A nanobody against mannose-6-phosphate isomerase, swap by swap

An arginine reaches out from a strand of mannose-6-phosphate isomerase, offering a binder both a positive charge to pair with and a long stem to lean against. Around it lie hydrophobic side chains, further charged residues and stretches of accessible backbone. The binder at this site is a nanobody of 114 residues.

Target sequence: MKRNHLLTTGALCLALAAASCCRQAPAPQAKASAEPVSLKDHGAEPTVLNIESHTLANENFRTALWTGSNLQVTLMAIPAGGDVGLEQHHDIDQFLRVEEGTARVMMGDSEDNLDFVREVSDDYAILVPAGKWHNIVNTGDKPLKIYSIYAPAEHPHGTVHKTRQEAMEAEHHH

Starting nanobody: QVQLQESGGGLVQAGGSLRLSCAASGSIISDNIMGWYRQAPGKQREFVAISYKTSIDYAGSVKGRFTISRDNAKNTVYLQMNSLEPEDTAVYYCNVYKGGVDYWGQGTQVTVSA

Predicted structure:
Amino acid sequence: MKRNHLLTTGALCLALAAASCCRQAPAPQAKASAEPVSLKDHGAEPTVLNIESHTLANENFRTALWTGSNLQVTLMAIPAGGDVGLEQHHDIDQFLRVEEGTARVMMGDSEDNLDFVREVSDDYAILVPAGKWHNIVNTGDKPLKIYSIYAPAEHPHGTVHKTRQEAMEAEHHH
Amino acid sequence: QVQLQESGGGLVQAGGSLRLSCAASGSIISDNIMGWYRQAPGKQREFVAISYKTSIDYAGSVKGRFTISRDNAKNTVYLQMNSLEPEDTAVYYCNVYKGGVDYWGQGTQVTVSA
């Protein structure tokens, strides 16, 4: 003897409306392993980490991730409409890699003649020779996520700049 | 104040050609990085072409078919689009980068029919 009430199917009409919002973008990261991130400067300790996960998780303009005797790894997040800042490092080569976003890379022998111009996106490497004037401008509408390697180190151990303003003020006071 | 006005968009059959123009005011284009970008419905804006002095770069999907050029006397940048494909259908935006700021035009529609 079964006699449970049944509710009339008014909810079925809502199910049809919900079906129209199923954009079938397949789940793009179904296989991606979620590794915990630790956004601290690990110093010169032996370290193994997923650089993409750390770069994507960083929301600071600059976060030092690893600082050793001969190189430094930093993470950067550049907001839409922002840039790294026009700069030159006299005795430092710099490597950058885009993990997410698009950017305009500009380099040159003087600050008023950046005649090497390229557009890059994720997975592009950017190599900046010592003494080369350069800037990297976010051309997308999302944060630009990059990691950078200075050889040798540019910033103090444990450097965090939450904003571009903080980074510029830190350089201004030296 | 920099202002950019695109023109030359329209409807064209596949294999056809169009030339886009971007007239600039409030900035000298010869002194600045100029570019073209495009946005199809439901997609993010994508890079097409960029020019500064002797440096010119193109997106891989348009290389060999599109040519960016300038007329400094008219303060105008162009995009010559040849061998157009339906996948080139988008709103095309002119861009100038000056003084650390990107300026954008309102865009011009290009529609390529099969």
């Amino acid at each position: 003897m079964k006699r449970n009430h049944l509710l009339t199917t008014g909810a079925l009409c809502l199910a049809l409306a919900a079906a129209s919002c199923c954009r079938q973008a397949p789940a793009p990261q179904a296989k991606a392993s979620a590794e915990p991130v630790s956004l601290k400067d690990h110093g010169a300790e032996p370290t193994v980490l997923n650089i993409e996960s750390h770069t994507l998780a960083n929301e600071n303009f600059r976060t030092a991730l690893w600082t050793g005797s001969n190189l430094q790894v930093t993470l950067m997040a550049i907001p839409a409409g922002g840039d790294v800042g026009l700069e030159q490092h006299h005795d430092i080569d710099q490597f950058l890699r885009v993990e997410e976003g698009t950017a305009r890379v500009m380099m040159g022998d003087s600050e008023d003649n950046l005649d090497f111009v390229r557009e890059v996106s994720d997975d592009y490497a950017i190599l900046v020779p010592a003494g080369k004037w350069h800037n990297i401008v976010n051309t997308g509408d999302k944060p630009l996520k990059i990691y950078s390697i200075y050889a040798p180190a540019e910033h103090p151990h444990g450097t965090v700049h939450k904003t571009r303003q903080e980074a510029m003020e830190a350089e201004h006071h030296h | 104040q920099v202002q950019l006005q695109e023109s030359g968009g329209g409807l064209v059959q596949a294999g056809g050609s169009l030339r886009l123009s971007c007239a600039a005011s409030g900035s000298i284009i010869s002194d600045n990085i100029m570019g073209w970008y495009r946005q199809a419905p439901g997609k993010q804006r994508e890079f097409v072409a960029i020019s500064y002095k002797t440096s010119i770069d193109y997106a891989g999907s348009v290389k060999g078919r599109f040519t960016i050029s300038r007329d400094n006397a008219k303060n105008t940048v162009y995009l010559q689009m040849n061998s157009l494909e339906p996948e080139d259908t988008a709103v095309y935006y002119c861009n100038v980068y000056k003084g650390g700021v990107d300026y954008w035009g309102q865009g011009t529609q290009v529609t390529v029919s099969a």

Residues are numbered sequentially along each chain, without an antibody numbering scheme. Every structure and outcome here is a computed estimate of the interface, and none has been checked by experiment.

The arginine is the target's Arg104. In the starting model, it forms a salt bridge with the binder's Asp102 and hydrogen bonds with the binder's Tyr37 and Asn95. The binder's Ile33, Ile50 and Tyr97 rest against it and, between them, cover the target's Met106, Val117 and Val137. CDR2 runs along the target from Asn113 to Arg118, while framework residues reach the target's Glu119 and Thr139. Each variant is built from the best design so far, called the baseline, and compared with it.

1. I50R ranks far worse than the starting design. The binder's Ile50, in CDR2, lies against the target's Val117 and Arg104, but with arginine there the model finds no reliable binding arrangement. The swap probably fails to suit either neighbor, since it puts a long, charged side chain on a hydrophobic valine and next to another positive charge. Ile50 stays.

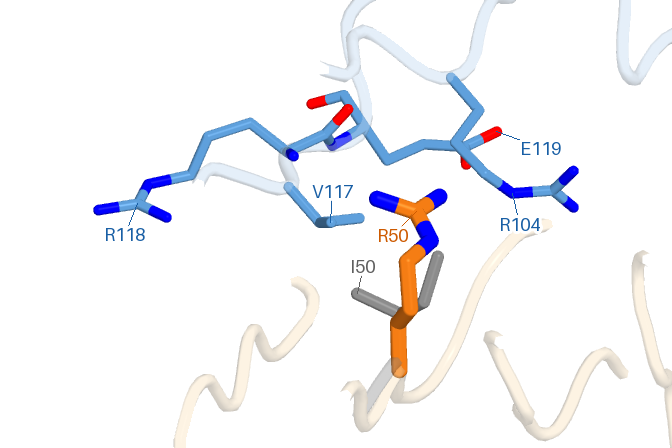
I50R overlaid on the earlier design's pose near the target's Arg104, Val117, Arg118 and Glu119, with the old side chain gray, the new one orange and target residues blue. Here and below, any dashes link polar atoms that lie close in one sampled model; some don't hold up in repeat predictions, and the text doesn't count them.

2. D57G is predicted to bind much worse. In the baseline, Asp57 of CDR2 lies against the target's Arg118, and the glycine variant cannot be placed with confidence. Losing the side chain removes both that contact and a negative charge near the arginine. Glycine may also loosen the binder's backbone. The aspartate is retained.

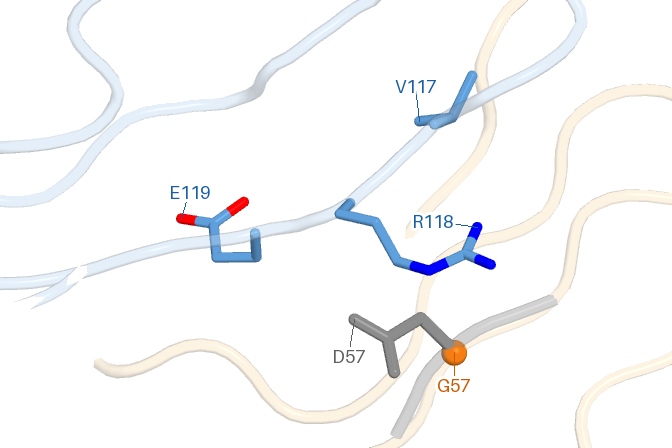
D57G overlaid on the earlier design's pose, beside the target's Val117, Arg118 and Glu119.

3. Y52F ranks about level with the baseline. The binder's Tyr52, also in CDR2, rests on the target's Leu114, Asp115 and Val117, and phenylalanine touches the same residues, although the pose shifts. The two side chains differ only by a hydroxyl, so that group seems to add little on the end of this ring. The swap is not adopted.

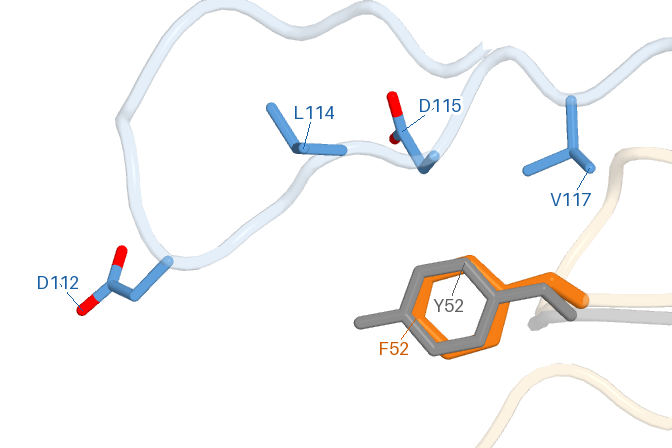
Y52F with the target's Asp112, Leu114, Asp115 and Val117.

4. N95T+Y97R is far inferior by the score. Both positions belong to CDR3, where Asn95 hydrogen bonds to the target's Arg104 and Tyr97 spreads across the target's Arg104, Met106 and Val137. The variant yields no dependable pose. Threonine may be too short to keep the hydrogen bond, and arginine replaces a broad ring with a charge that Arg104 could repel. Since the swaps come together, neither can be blamed alone, and both are dropped.

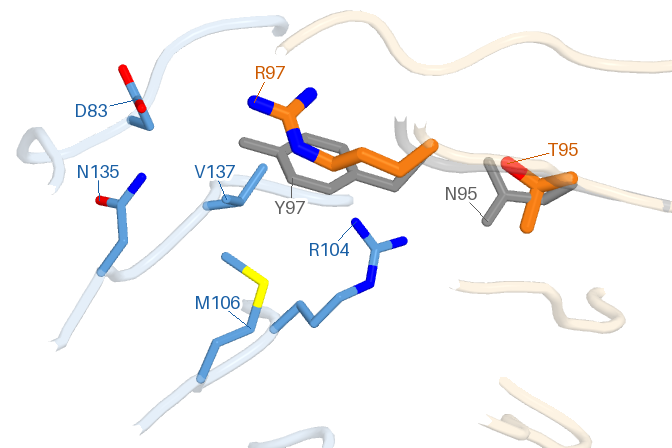
N95T+Y97R overlaid on the earlier design's pose, among the target's Asp83, Arg104, Met106, Asn135 and Val137.

5. Y52M+S55Y is expected to hurt binding badly. In the baseline, the binder's Tyr52 covers the target's Leu114, Asp115 and Val117, while its Ser55 hydrogen bonds to the target's Val117 backbone and to Arg118. With both changed, the complex becomes uncertain. A tyrosine could be too large for a spot where serine sits close to the target's backbone, but the flexible methionine at 52 may also contribute. The baseline stands.

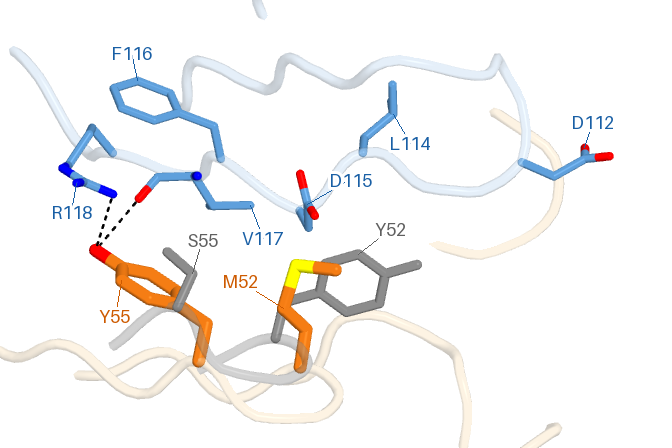
Y52M+S55Y beside the target's Asp112, Leu114, Asp115, Phe116, Val117 and Arg118.

6. G100L ranks worse. Gly100, in CDR3, has no persistent contact with the target, and leucine only grazes the target's Asn135. Elsewhere, the binder's Gln44 comes to rest on the target's Lys142. These added contacts do not explain the decline. One possibility is that a bulky hydrophobic side chain disturbs the loop while finding little to bury itself against. The leucine is discarded.

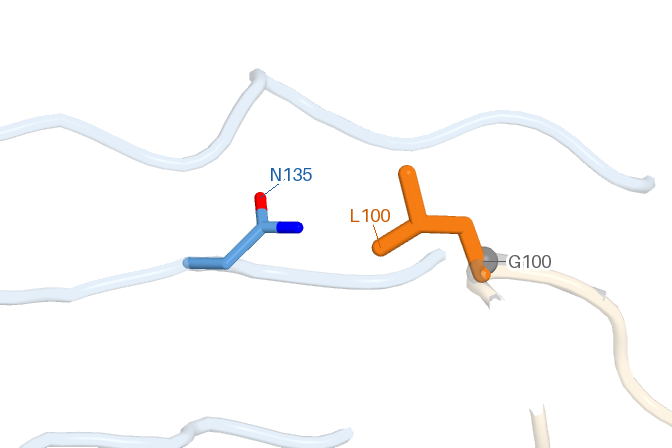
G100L next to the target's Asn135.

7. I50V is predicted to bind better. The binder's Ile50 touches the target's Arg104 and Val117, whereas valine, shorter by one carbon, keeps only the contact with Val117. A smaller hydrophobic group may cover that valine while leaving Arg104 more room among its polar partners. This reading also fits the poor result for the long, charged arginine at this position. I50V enters the baseline.

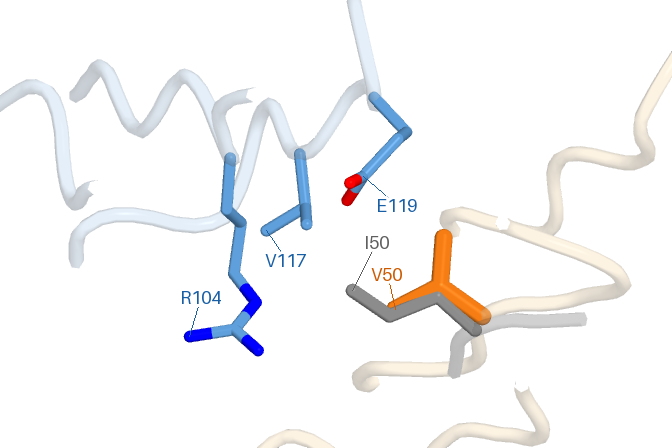
I50V with the target's Arg104, Val117 and Glu119.

8. S55N ranks far below the new baseline. The binder's Ser55 hydrogen bonds to the target's Val117 backbone and Arg118, but asparagine bonds to the backbone of the target's Asp115 instead. Neighboring contacts disappear too: the binder's Val50 leaves Val117, its Tyr52 leaves Leu114 and its Asp57 leaves Arg118. The longer side chain appears to pull CDR2 out of alignment with the target strand, so being polar is evidently not enough here. Ser55 is kept.

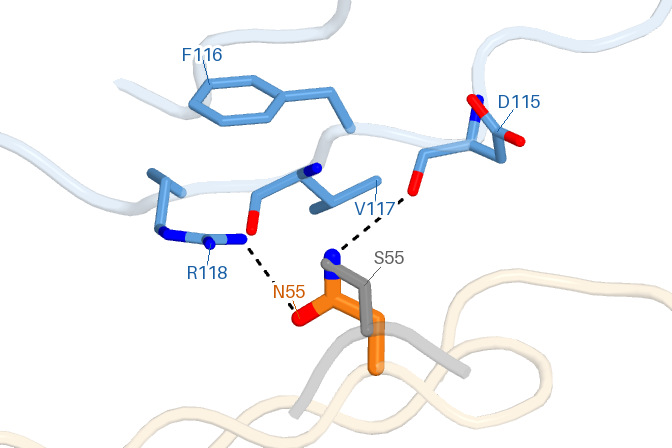
S55N alongside the target's Asp115, Phe116, Val117 and Arg118.

9. With Y52W, predicted binding is much worse. Tyrosine at this binder position fits against the target's Leu114, Asp115 and Val117, while tryptophan leaves the model without a convincing pose. Since phenylalanine is tolerated, the likely difficulty is the size and shape of the fused rings. The swap is set aside.

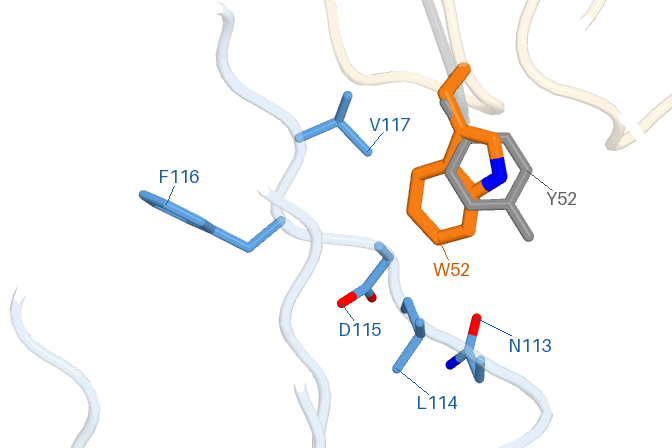
Y52W overlaid on the earlier design's pose, by the target's Asn113, Leu114, Asp115, Phe116 and Val117.

10. Y52S is superior by the score. Serine gives up the ring's contacts with the target's Leu114 and Val117, but stays against Asp115 and forms a hydrogen bond to its backbone. The binder's Tyr97 also gains a hydrogen bond to the target's Asn135. In exchange, the binder's Ile33 loses Arg104, its Lys53 loses the bond to Asn113 and its Tyr97 slips off Val137. A six-membered ring is thus acceptable at 52 but not required, and a short hydroxyl side chain may let CDR2 settle nearer the target's backbone. The baseline now carries I50V+Y52S.

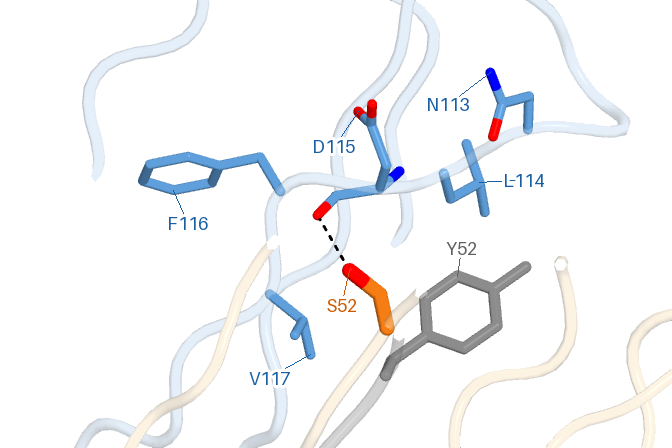
Y52S with the target's Asn113, Leu114, Asp115, Phe116 and Val117.

11. D31S+G100S is expected to help. In CDR1, Asp31 only brushes the target's Asn113, and serine lightly touches both Asp112 and Asn113. In CDR3, Ser100 just reaches the target's Leu86, where glycine has no lasting partner. Such faint contacts explain little. Removing a negative charge near the target's acidic loop, which holds Asp112 and Asp115, could ease repulsion, but this variant alone cannot separate the swaps. Both join the baseline.

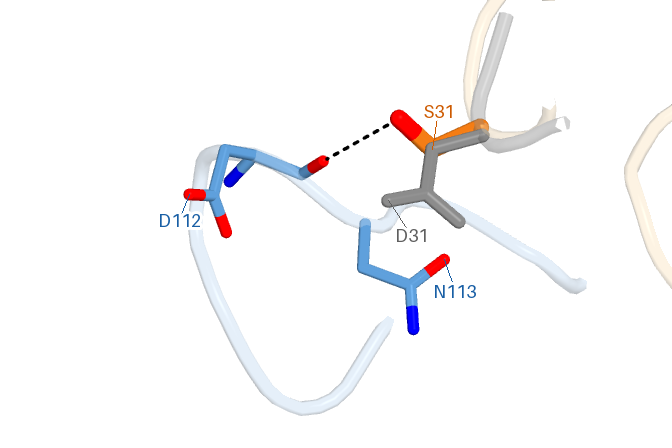
The D31S swap beside the target's Asp112 and Asn113.

12. Y97Q ranks much worse. In the current baseline, the binder's Tyr97 lies across the target's Arg104, Met106 and Val137, the last of these contacts having returned, and hydrogen bonds to Asn135. Glutamine produces no trustworthy pose. It can make hydrogen bonds, but lacks the flat aromatic face that suits an arginine and hydrophobic neighbors. This points to the ring as important, in agreement with the earlier variant carrying Y97R. Tyr97 remains.

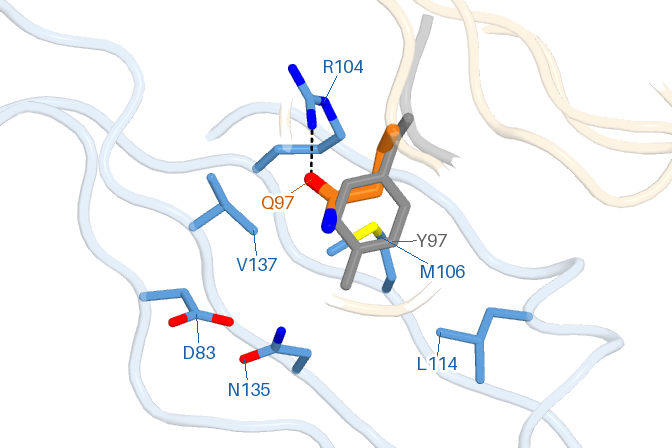
Y97Q among the target's Asp83, Arg104, Met106, Leu114, Asn135 and Val137.

13. S52N is predicted to bind far worse. The binder's Ser52 bonds to the backbone of the target's Asp115, while asparagine bonds one residue earlier, at Leu114. The binder's Ser55 picks up the Asp115 backbone and loses Arg118, and its Tyr97 loses the bond to Asn135. Size alone cannot be the cause, because tyrosine and phenylalanine are tolerated here. More likely, the amide favors a different hydrogen bond pattern that displaces CDR2, much as at position 55. Serine keeps its place.

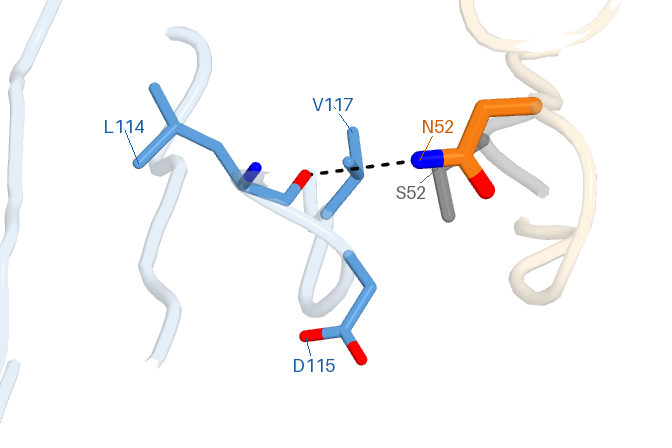
S52N with the target's Leu114, Asp115 and Val117.

14. I33H is markedly inferior by the score. Histidine at this CDR1 position touches the target's Met106 and Val117, just as isoleucine does. The losses occur in the binder's framework, where Tyr37 no longer rests on the target's Glu119 and Arg45 loses its hydrogen bond to the target's Thr139 backbone. A rigid, polar ring may sit poorly on the hydrophobic patch and tilt the nanobody enough to loosen distant contacts. Ile33 is retained.

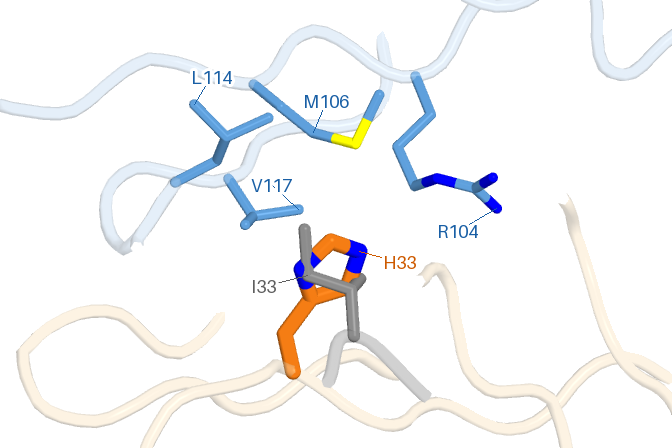
I33H near the target's Arg104, Met106, Leu114 and Val117.

15. S100G leaves the ranking essentially unchanged. Restoring glycine in CDR3 removes the faint touch on the target's Leu86, while the binder's Ser31 settles more firmly against the target's Asn113. This variant keeps D31S without G100S, which suggests that D31S accounts for most of that pair's gain. With no advantage from reverting, the baseline keeps Ser100.

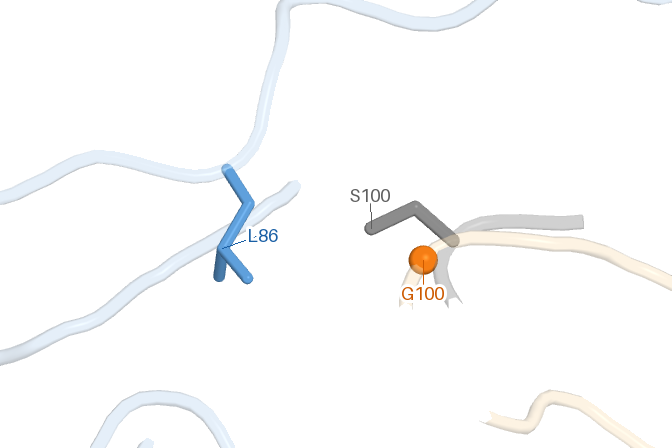
S100G next to the target's Leu86.

The best design is variant 11, carrying D31S+I50V+Y52S+G100S. It ranks far better than the starting nanobody, and its interface is modelled with confidence.

Final nanobody: QVQLQESGGGLVQAGGSLRLSCAASGSIISSNIMGWYRQAPGKQREFVAVSSKTSIDYAGSVKGRFTISRDNAKNTVYLQMNSLEPEDTAVYYCNVYKGSVDYWGQGTQVTVSA

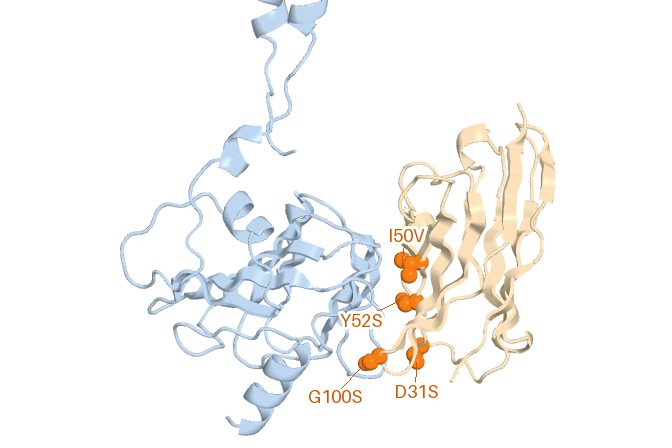
The whole final complex, with the target pale blue, the binder pale orange and the side chains that differ from the start shown as orange spheres.

Around the target's Arg104, the predictions favor a mixture of aromatic and polar partners. The binder's Tyr97 covers Arg104, Met106 and Val137 and bonds to Asn135, while its Asn95 and Asp102 supply a hydrogen bond and a salt bridge to the arginine. On the hydrophobic patch, they favor branched aliphatic side chains: Ile33 over the target's Met106 and Val117, and the compact Val50 over Val117.

Along the target's Asp115 to Glu119, the preferred binder has serines at 52 and 55 that bond to the backbone, with Asp57 against Arg118. Its framework residues Tyr37, Gln44, Arg45 and Phe47 extend the interface over the target's Glu119, Thr139 and Lys142, though they, like Asp102, are never swapped. At the edges, serine appears preferable to aspartate at binder position 31, and either glycine or serine suits 100.

The predictions argue against arginine at binder position 50, histidine at 33, glutamine at 97, glycine at 57, tryptophan at 52, leucine at 100 and asparagine at either 52 or 55. Overall, they favor keeping the aromatic cover on the target's Arg104 and using small side chains where CDR2 meets the target's strand.